# Fitting a minibinder to the strand edge of a UspA domain

The surface in question is a β-strand, a neighboring helix and the end of a second helix on a UspA domain-containing protein from Pseudomonas. The strand is largely hydrophobic, while the helices carry several charged side chains.

Target: MFHTLLVAIDGGPQTRRIAELARQAAAPGARVHLLCAVDAGYALPGRPTLLDYPPAAHECEEARQVLDEARALLAGCELEVRAELRAGDPVQVILGEARRLGCELIVIGHRHLGRLERLLDPSVGDRVIREAPCPVLVEVREGDAQGS

Starting 74-residue binder: MSKYIALIVVVRRLPDGSEKMFMYGEYVDSLEEAEKVASDYYYERYKDEPNVTVTAKLLERETRTFQPVEFKKR

Co-folded model of the target and the binder:
């Protein structure tokens, strides 16, 4: 059982499964830090300056909605839930927040392992596992394509 | 749908003597499926890495601790 968790939420269909795994791994009264990284425009080389303003505002609003949904899934559990929105490269954001917050467990989804949405970038999940300051729990999405 | 989680625990011993742990939570319907997933994929995946230990546990998805929130849900 873990007392301080970092849970990386990306707003995909596996959000419920990721939250459920975090609840299963959490000790009673554990602190759960929900983290959503806003990646577009900041991590891409040569990003246009004009896009920095409008895309950032819309992506922040979407990220807040993702965090609100994840928080609602954990409502009524005996957990201390906190939410963080950060901009940057997902790997660096996840690792940096885990170190800063002293997390005992990182929970990520299978998408962070570079499967469906990024098909040819399997290194994100591997980099988190390799460089994490603590154990990593990965949600594995199997079954049908429309599974919750 | 799935009633269980197969928790696959992987421990890798590093050259400096430290250990790194990571886990997979795979949703399954039975003990038989959990054993099949563990043996057919995860044990096979790591069998050639002598510094790696793989173990598996079956967890029930019983969620009796989820209570309806008295105030508004989203």
């Amino acid at each position: 059982m873990f007392h301080t968790l970092l849970v990386a939420i990306d707003g995909g269909p596996q959000t419920r499964r990721i939250a459920e795994l975090a609840r299963q791994a959490a000790a009673p009264g554990a602190r759960v830090h929900l983290l959503c990284a806003v990646d577009a425009g900041y991590a891409l080389p040569g990003r246009p300056t004009l896009l920095d303003y409008p895309p950032a505002a819309h992506e922040c609003e979407e990220a807040r909605q993702v965090l609100d949904e994840a928080r609602a899934l954990l409502a009524g559990c005996e957990l201390e839930v906190r939410a963080e929105l950060r901009a940057g490269d997902p790997v660096q954001v996840i690792l940096g927040e885990a170190r800063r917050l002293g997390c005992e467990l990182i929970v990520i989804g299978h998408r962070h392992l570079g499967r469906l949405e990024r098909l040819l970038d399997p290194s994100v999940g591997d980099r988190v596992i390799r460089e994490a300051p603590c154990p990593v729990l990965v949600e594995v999405r199997e079954g049908d394509a429309q599974g919750s | 749908m799935s009633k269980y989680i197969a928790l696959i625990v992987v421990v890798r011993r590093l050259p400096d003597g430290s250990e790194k742990m990571f886990m997979y939570g795979e949703y399954v319907d039975s003990l038989e499926e959990a054993e099949k997933v563990a043996s057919d994929y995860y044990y096979e995946r790591y069998k050639d890495e002598p510094n790696v230990t793989v173990t598996a546990k079956l967890l029930e998805r019983e969620t009796r601790t989820f209570q309806p929130v008295e105030f508004k849900k989203r």

All structures and binding effects here are computed predictions, not laboratory measurements.

The binder's second strand pairs with the target's, its M23 and G25 forming backbone hydrogen bonds with target V136, V138 and V140. Each mutant is built on the running best and compared with it. Residues belong to the binder unless marked as the target's.

## 1. L7→K + Y24→R

Problem: L7, on the first strand, grazes target L137, and Y24, on the pairing strand, rests on target V138 and V140. Which way does affinity move when both turn positive?

Solution: Sharply downward, in the prediction, with no reliable binding pose. Charges probably suit this hydrophobic patch poorly.

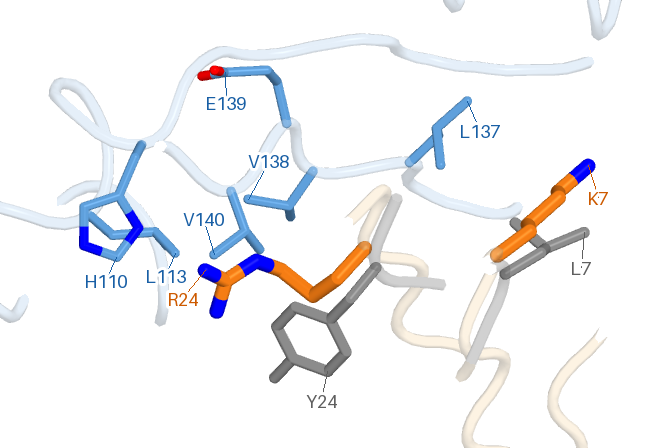
Y24→R and L7→K overlaid on the earlier pose near target L137, V138 and V140, with old side chains gray, new ones orange and target residues blue. Throughout, dashed lines are the polar contacts of just the one model drawn; some don't hold up in repeat predictions, and the text doesn't count them.

## 2. R61→V + T65→I

Problem: Loop residue R61 forms a salt bridge with target E20, while T65, on the fourth strand, has no lasting contact. Would I regret ordering this pair?

Solution: Probably; predicted binding is far worse, and the pose is uncertain. Valine cannot form the salt bridge, which may be the main cost.

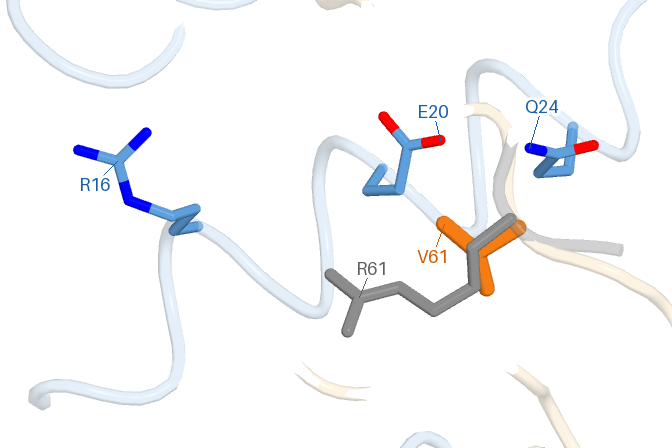
R61→V beside target R16, E20 and Q24.

## 3. F22→L + R61→F

Problem: F22, on the pairing strand, leans on target I129, and R61 pairs with target E20. Should we expect these mutations to help?

Solution: No, a decline looks likely. The pose shifts, with L22 touching target I129 and V136, and F61 target E20 and Q24. Losing the salt bridge and K20's hydrogen bond to target R130 may outweigh that packing.

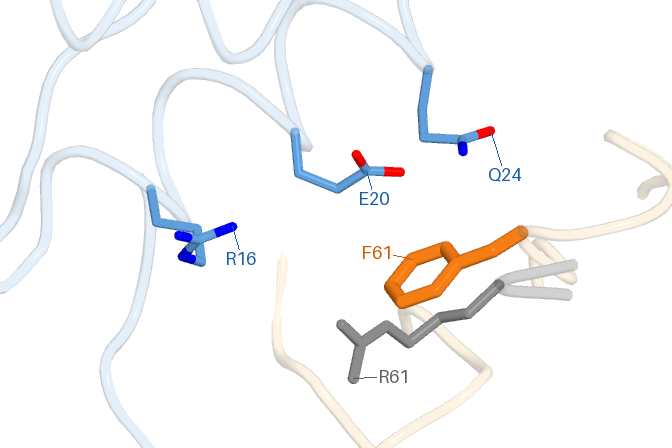
R61→F beside target R16, E20 and Q24.

## 4. L7→F + K20→R

Problem: L7 skims target L137, while K20, on the pairing strand, hydrogen-bonds to the backbone of target R130 and A132. Where does affinity go with larger side chains?

Solution: Probably downward, by prediction. In a shifted pose, F7 meets target L21 and L137, but R20 keeps only the bond to target R130. The extra bulk may unsettle the fit.

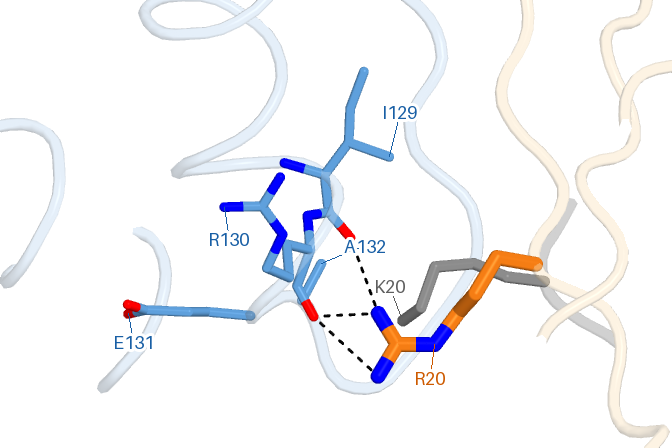
K20→R near target R130 and A132.

## 5. I5→Q + E26→K

Problem: I5, on the first strand, sits against target L21. E26 touches target V140, near the like charge of target E142. Is this an order I'd regret?

Solution: Probably; modelled binding falls steeply, without a dependable pose. Lysine ought to suit the nearby acid, so suspicion falls on placing polar glutamine against a leucine.

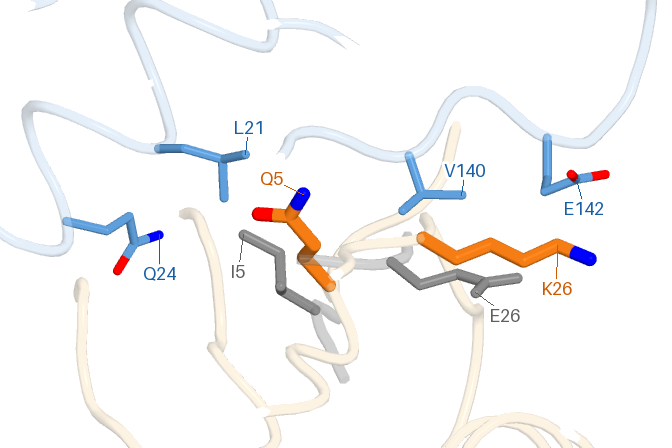
I5→Q and E26→K overlaid on the earlier pose near target L21, V140 and E142.

## 6. Y24→R + E60→M + Q67→K + R74→P

Problem: Y24 covers target V138 and V140, and E60's backbone, on the third strand, bonds to target Q24. Q67 and R74 lack stable contacts. Should the binder improve?

Solution: No, expect a large decline. No convincing complex forms. Both mutants carrying Y24→R fare alike, hinting that the target valines need a less polar partner, though neither isolates it.

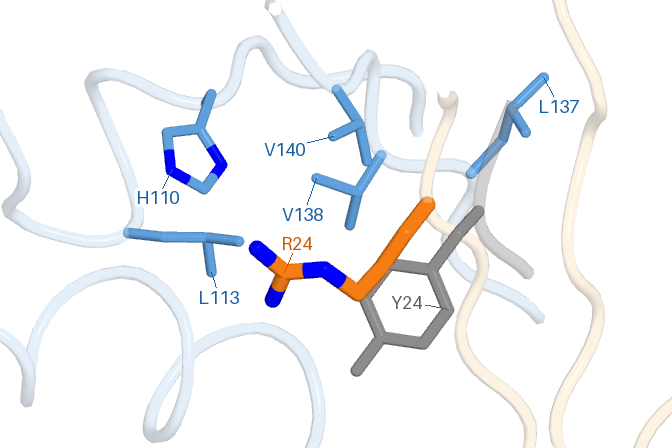
Y24→R overlaid on the earlier pose near target V138 and V140.

## 7. I5→N + M23→I

Problem: I5 contacts target L21, while M23 pairs with the target strand and lies on target L137. How does affinity respond?

Solution: It is predicted to plunge, leaving the pose unresolved. Asparagine may give up hydrophobic contact, and branched isoleucine may fit less easily than flexible methionine.

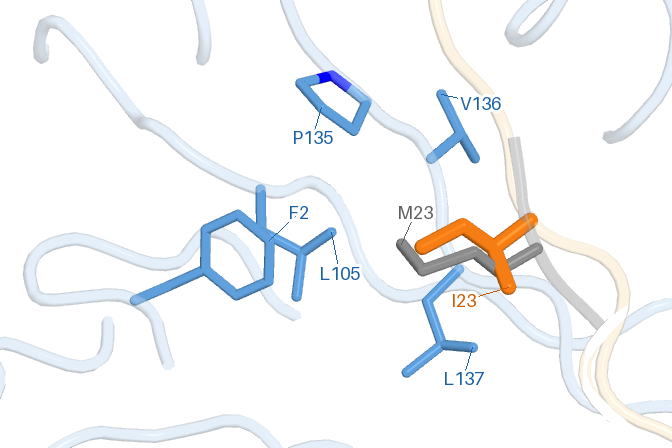
M23→I near target F2, V136 and L137.

## 8. I5→V + K20→Y + Y27→E + E62→D

Problem: I5 touches target L21, K20 bonds to target R130 and A132, Y27 lies against target R17 and L21, and loop residue E62 brushes target R23. Would I regret changing all four?

Solution: Probably; computed binding is much worse, with no trustworthy pose. Trading Y27's ring for an acid plausibly hurts, as may losing K20's amine.

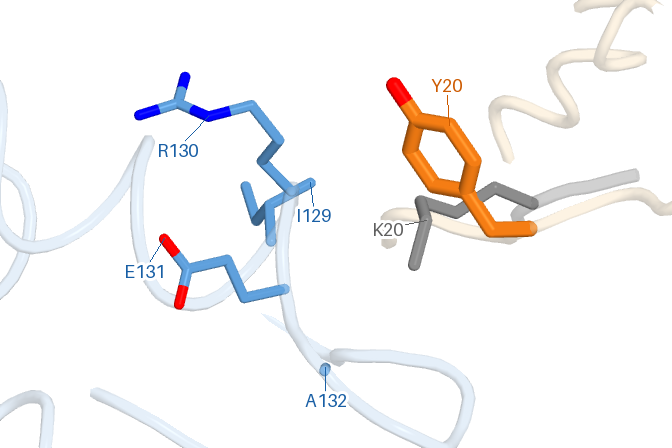
K20→Y overlaid on the earlier pose near target R130 and A132.

## 9. K20→L + T65→Y

Problem: K20 bonds to the target backbone where a helix ends, and T65 has no regular partner. Can we expect a gain?

Solution: No, expect a steep loss. The binder cannot be placed reliably. A helix's C-terminal end exposes carbonyls that welcome lysine, and leucine's inability to bond with them is a likely cause.

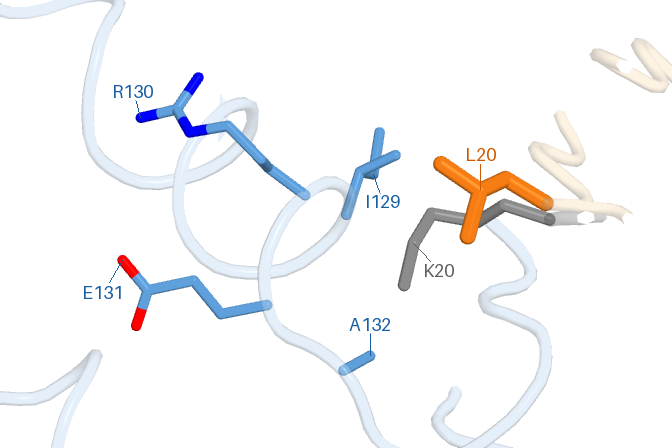
K20→L overlaid on the earlier pose near target R130 and A132.

## 10. E26→D + R74→N

Problem: E26 rests on target V140, close to target E142, while terminal R74 makes no lasting contact. Which way does affinity move?

Solution: Upward, in the prediction, making this the running best. D26 still touches target V140, and N74 stays free. The shorter acid may ease repulsion from target E142. Lysine should have done so too, but it arrived with I5→Q.

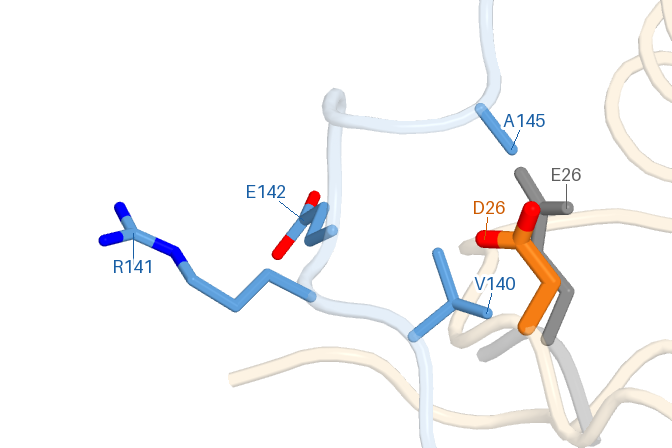
E26→D beside target V140 and E142.

## 11. Y42→W + R64→Q

Problem: Y42, on the binder's helix, grazes target V140. R64, on the fourth strand, bonds to target A26's backbone, near the like charge of target R23. Would I regret this order?

Solution: Probably; predicted binding is far worse. W42 settles onto target V140, but Q64 only brushes target R23 and Q24. The lost hydrogen bond may matter more than the relieved repulsion.

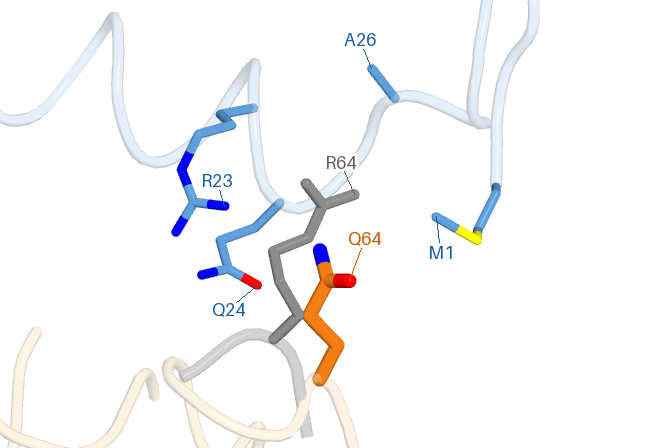
R64→Q near target R23, Q24 and A26.

## 12. Y27→Q + Y41→F + R45→A + E60→A

Problem: Y27 packs against and hydrogen-bonds with target R17 and E20. On the helix, Y41 lacks a steady partner and R45 skims target D126, while E60 skims target Q24. Should we expect improvement?

Solution: No, expect a major decline, with no credible pose. Y27 has the most contact to lose, so removing its ring is the leading suspect.

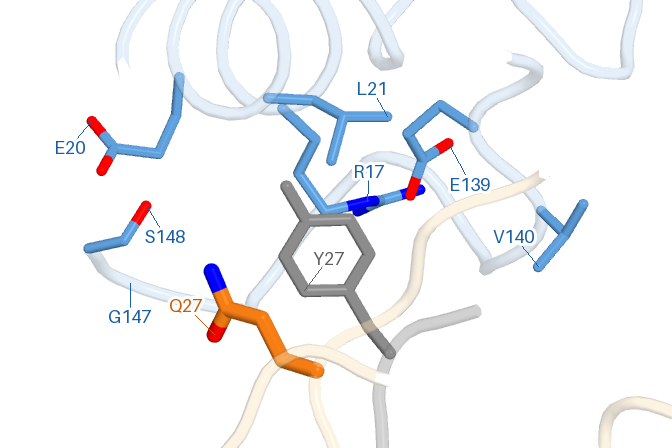
Y27→Q near target R17, E20 and L21.

## 13. Y27→F + F66→P

Problem: Y27 again starts against target R17 and E20, and F66, on the fourth strand, has no stable contact. Where does affinity head?

Solution: Upward, as modelled, and both mutations join the running best. F27 contacts target R17 and L21 and forms a backbone bond with target V140, while E62's backbone bonds to target E20. The ring seems to matter more than its hydroxyl, though P66 could contribute indirectly.

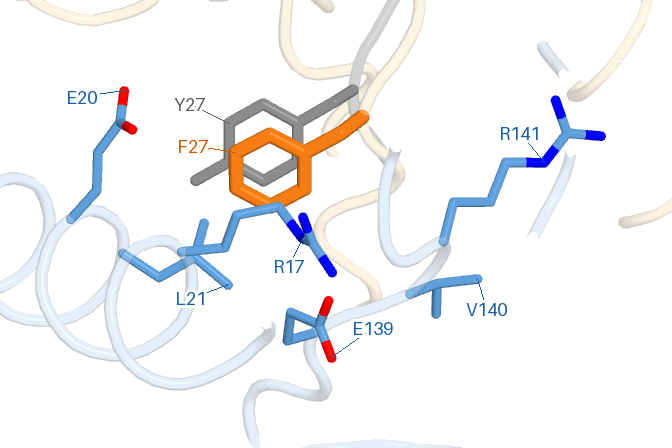
Y27→F near target R17, L21 and V140.

## 14. M1→L + M21→R + F22→N + E60→D

Problem: M1 has no settled contact, M21 lies on target P135, F22 on target I129 and V136, and E60's backbone bonds to target Q24. Would I regret ordering these?

Solution: No, predicted binding improves, and this becomes the running best. The pose shifts: L1 reaches target R17 and E20, R21 and N22 retain target P135 and I129 respectively, and D60 barely meets target Q24. I5 and L59 now press on target Q24. Broader packing along that helix may outweigh the backbone bonds lost at positions 27, 60 and 62, but no single mutation can claim credit.

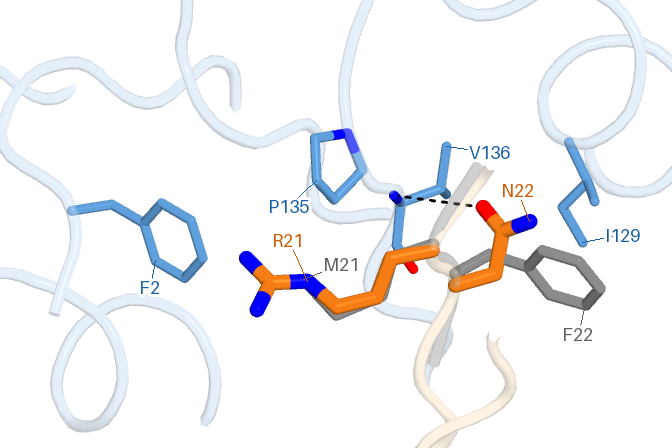
F22→N and M21→R near target I129, P135 and V136.

## 15. L1→I + N22→R

Problem: L1 lies against target R17 and E20, and N22 against target I129. Should this pair improve the binder?

Solution: No, expect a large drop. I1 contacts target R16 and R17, and R22 adds a salt bridge to target D126, while K20 loses its bond to target I129's backbone. That loss may contribute, but the contacts hardly explain so big a fall.

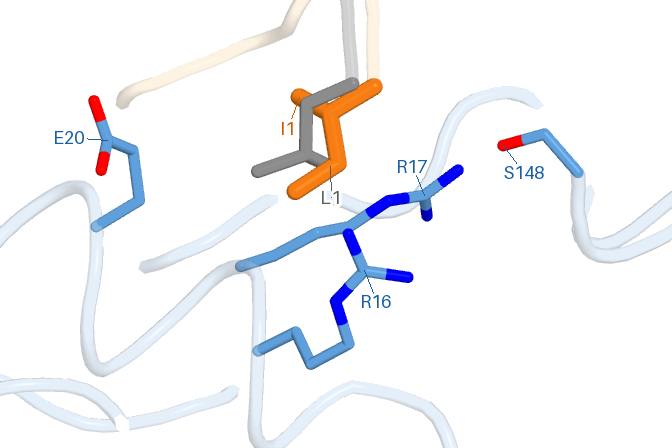
L1→I near target R16, R17 and E20.

## 16. K20→R + Y24→H + Y41→W + L59→F

Problem: K20 bonds to the backbone of target I129 and R130. Y24 covers target V138 and V140, Y41 now touches target V140, and L59, on the third strand, meets target Q24. Which way does affinity go?

Solution: Far downward, by prediction. R20, H24 and W41 keep their partners, but F59 loses contact and R64 stops packing against target Q24. A looser hold on that helix may be responsible.

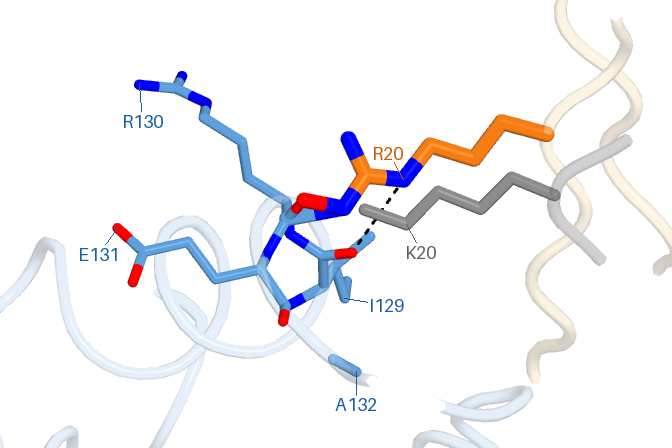
K20→R near target I129 and R130.

## 17. E35→K + Y41→I

Problem: Both sit on the binder's helix, where E35 has no lasting contact and Y41 leans on target V140. Is this a mutant I'd regret?

Solution: Probably; computed binding weakens. K35 stays free and I41 scarcely reaches target V140. R45 gains a salt bridge to target D126, but K20 loses its bond to target I129 and its packing against target R130. Isoleucine may be too short to replace the ring.

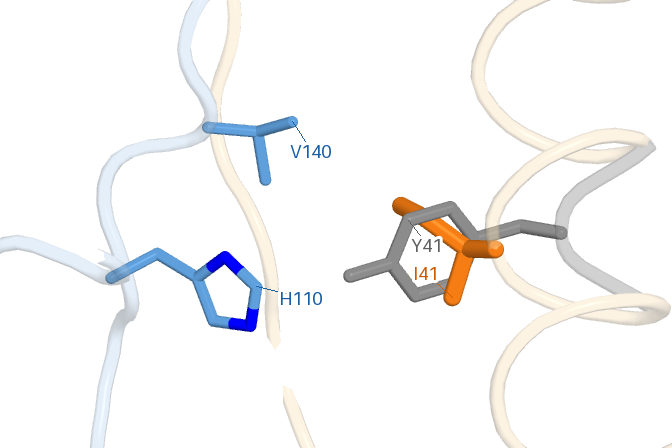
Y41→I near target H110 and V140.

## 18. K36→R + Y43→F

Problem: Neither of these helix residues touches the target consistently. Should we expect two conservative mutations to help?

Solution: No, expect a decline. R36 forms a salt bridge with target E142, and F43 makes no stable contact. The contacts leave this result unexplained.

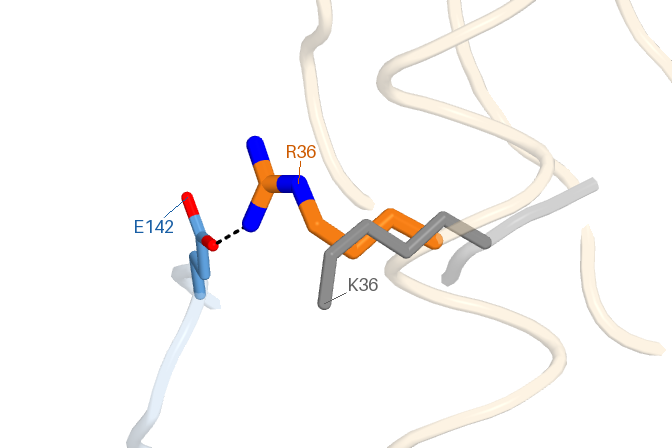
K36→R beside target E142.

## What this target wants

Mutant 14 is the overall best, predicted to bind far better than the start and with a confidently modelled interface. It carries M1→L + M21→R + F22→N + E26→D + Y27→F + E60→D + F66→P + R74→N.

Final binder: LSKYIALIVVVRRLPDGSEKRNMYGDFVDSLEEAEKVASDYYYERYKDEPNVTVTAKLLDRETRTPQPVEFKKN

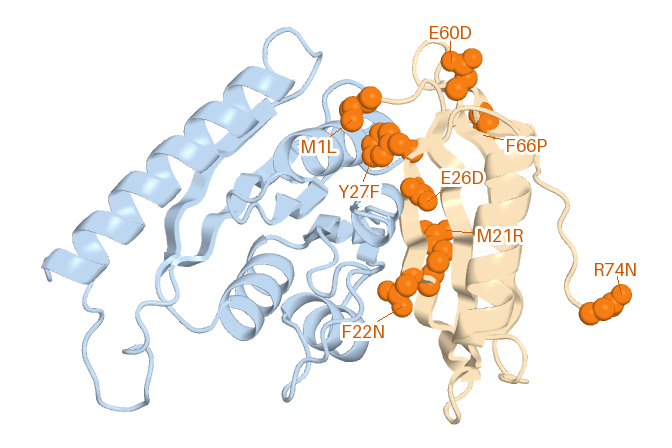
The final complex, with the target pale blue, the binder pale orange and side chains that differ from the start as orange spheres.

The predictions favor a strand paired through M23 and G25, surrounded by hydrophobic contact: I5 on target L21, M23 on target L137, Y24 and Y41 around target V140, and a ring at position 27 against the target helix. L1 and L59 extend the packing along that helix.

At the edges, they favor lysine at 20 for the target's exposed backbone, arginine at 61 for target E20, arginine at 64 for the backbone around target A26, and a short aspartate at 26 near target E142.

They disfavor mutants with polar residues at 5, arginine at 24 or no ring at 27, and an added salt bridge does not guarantee a predicted gain. Since every mutant combines mutations, these single-position preferences remain inferences.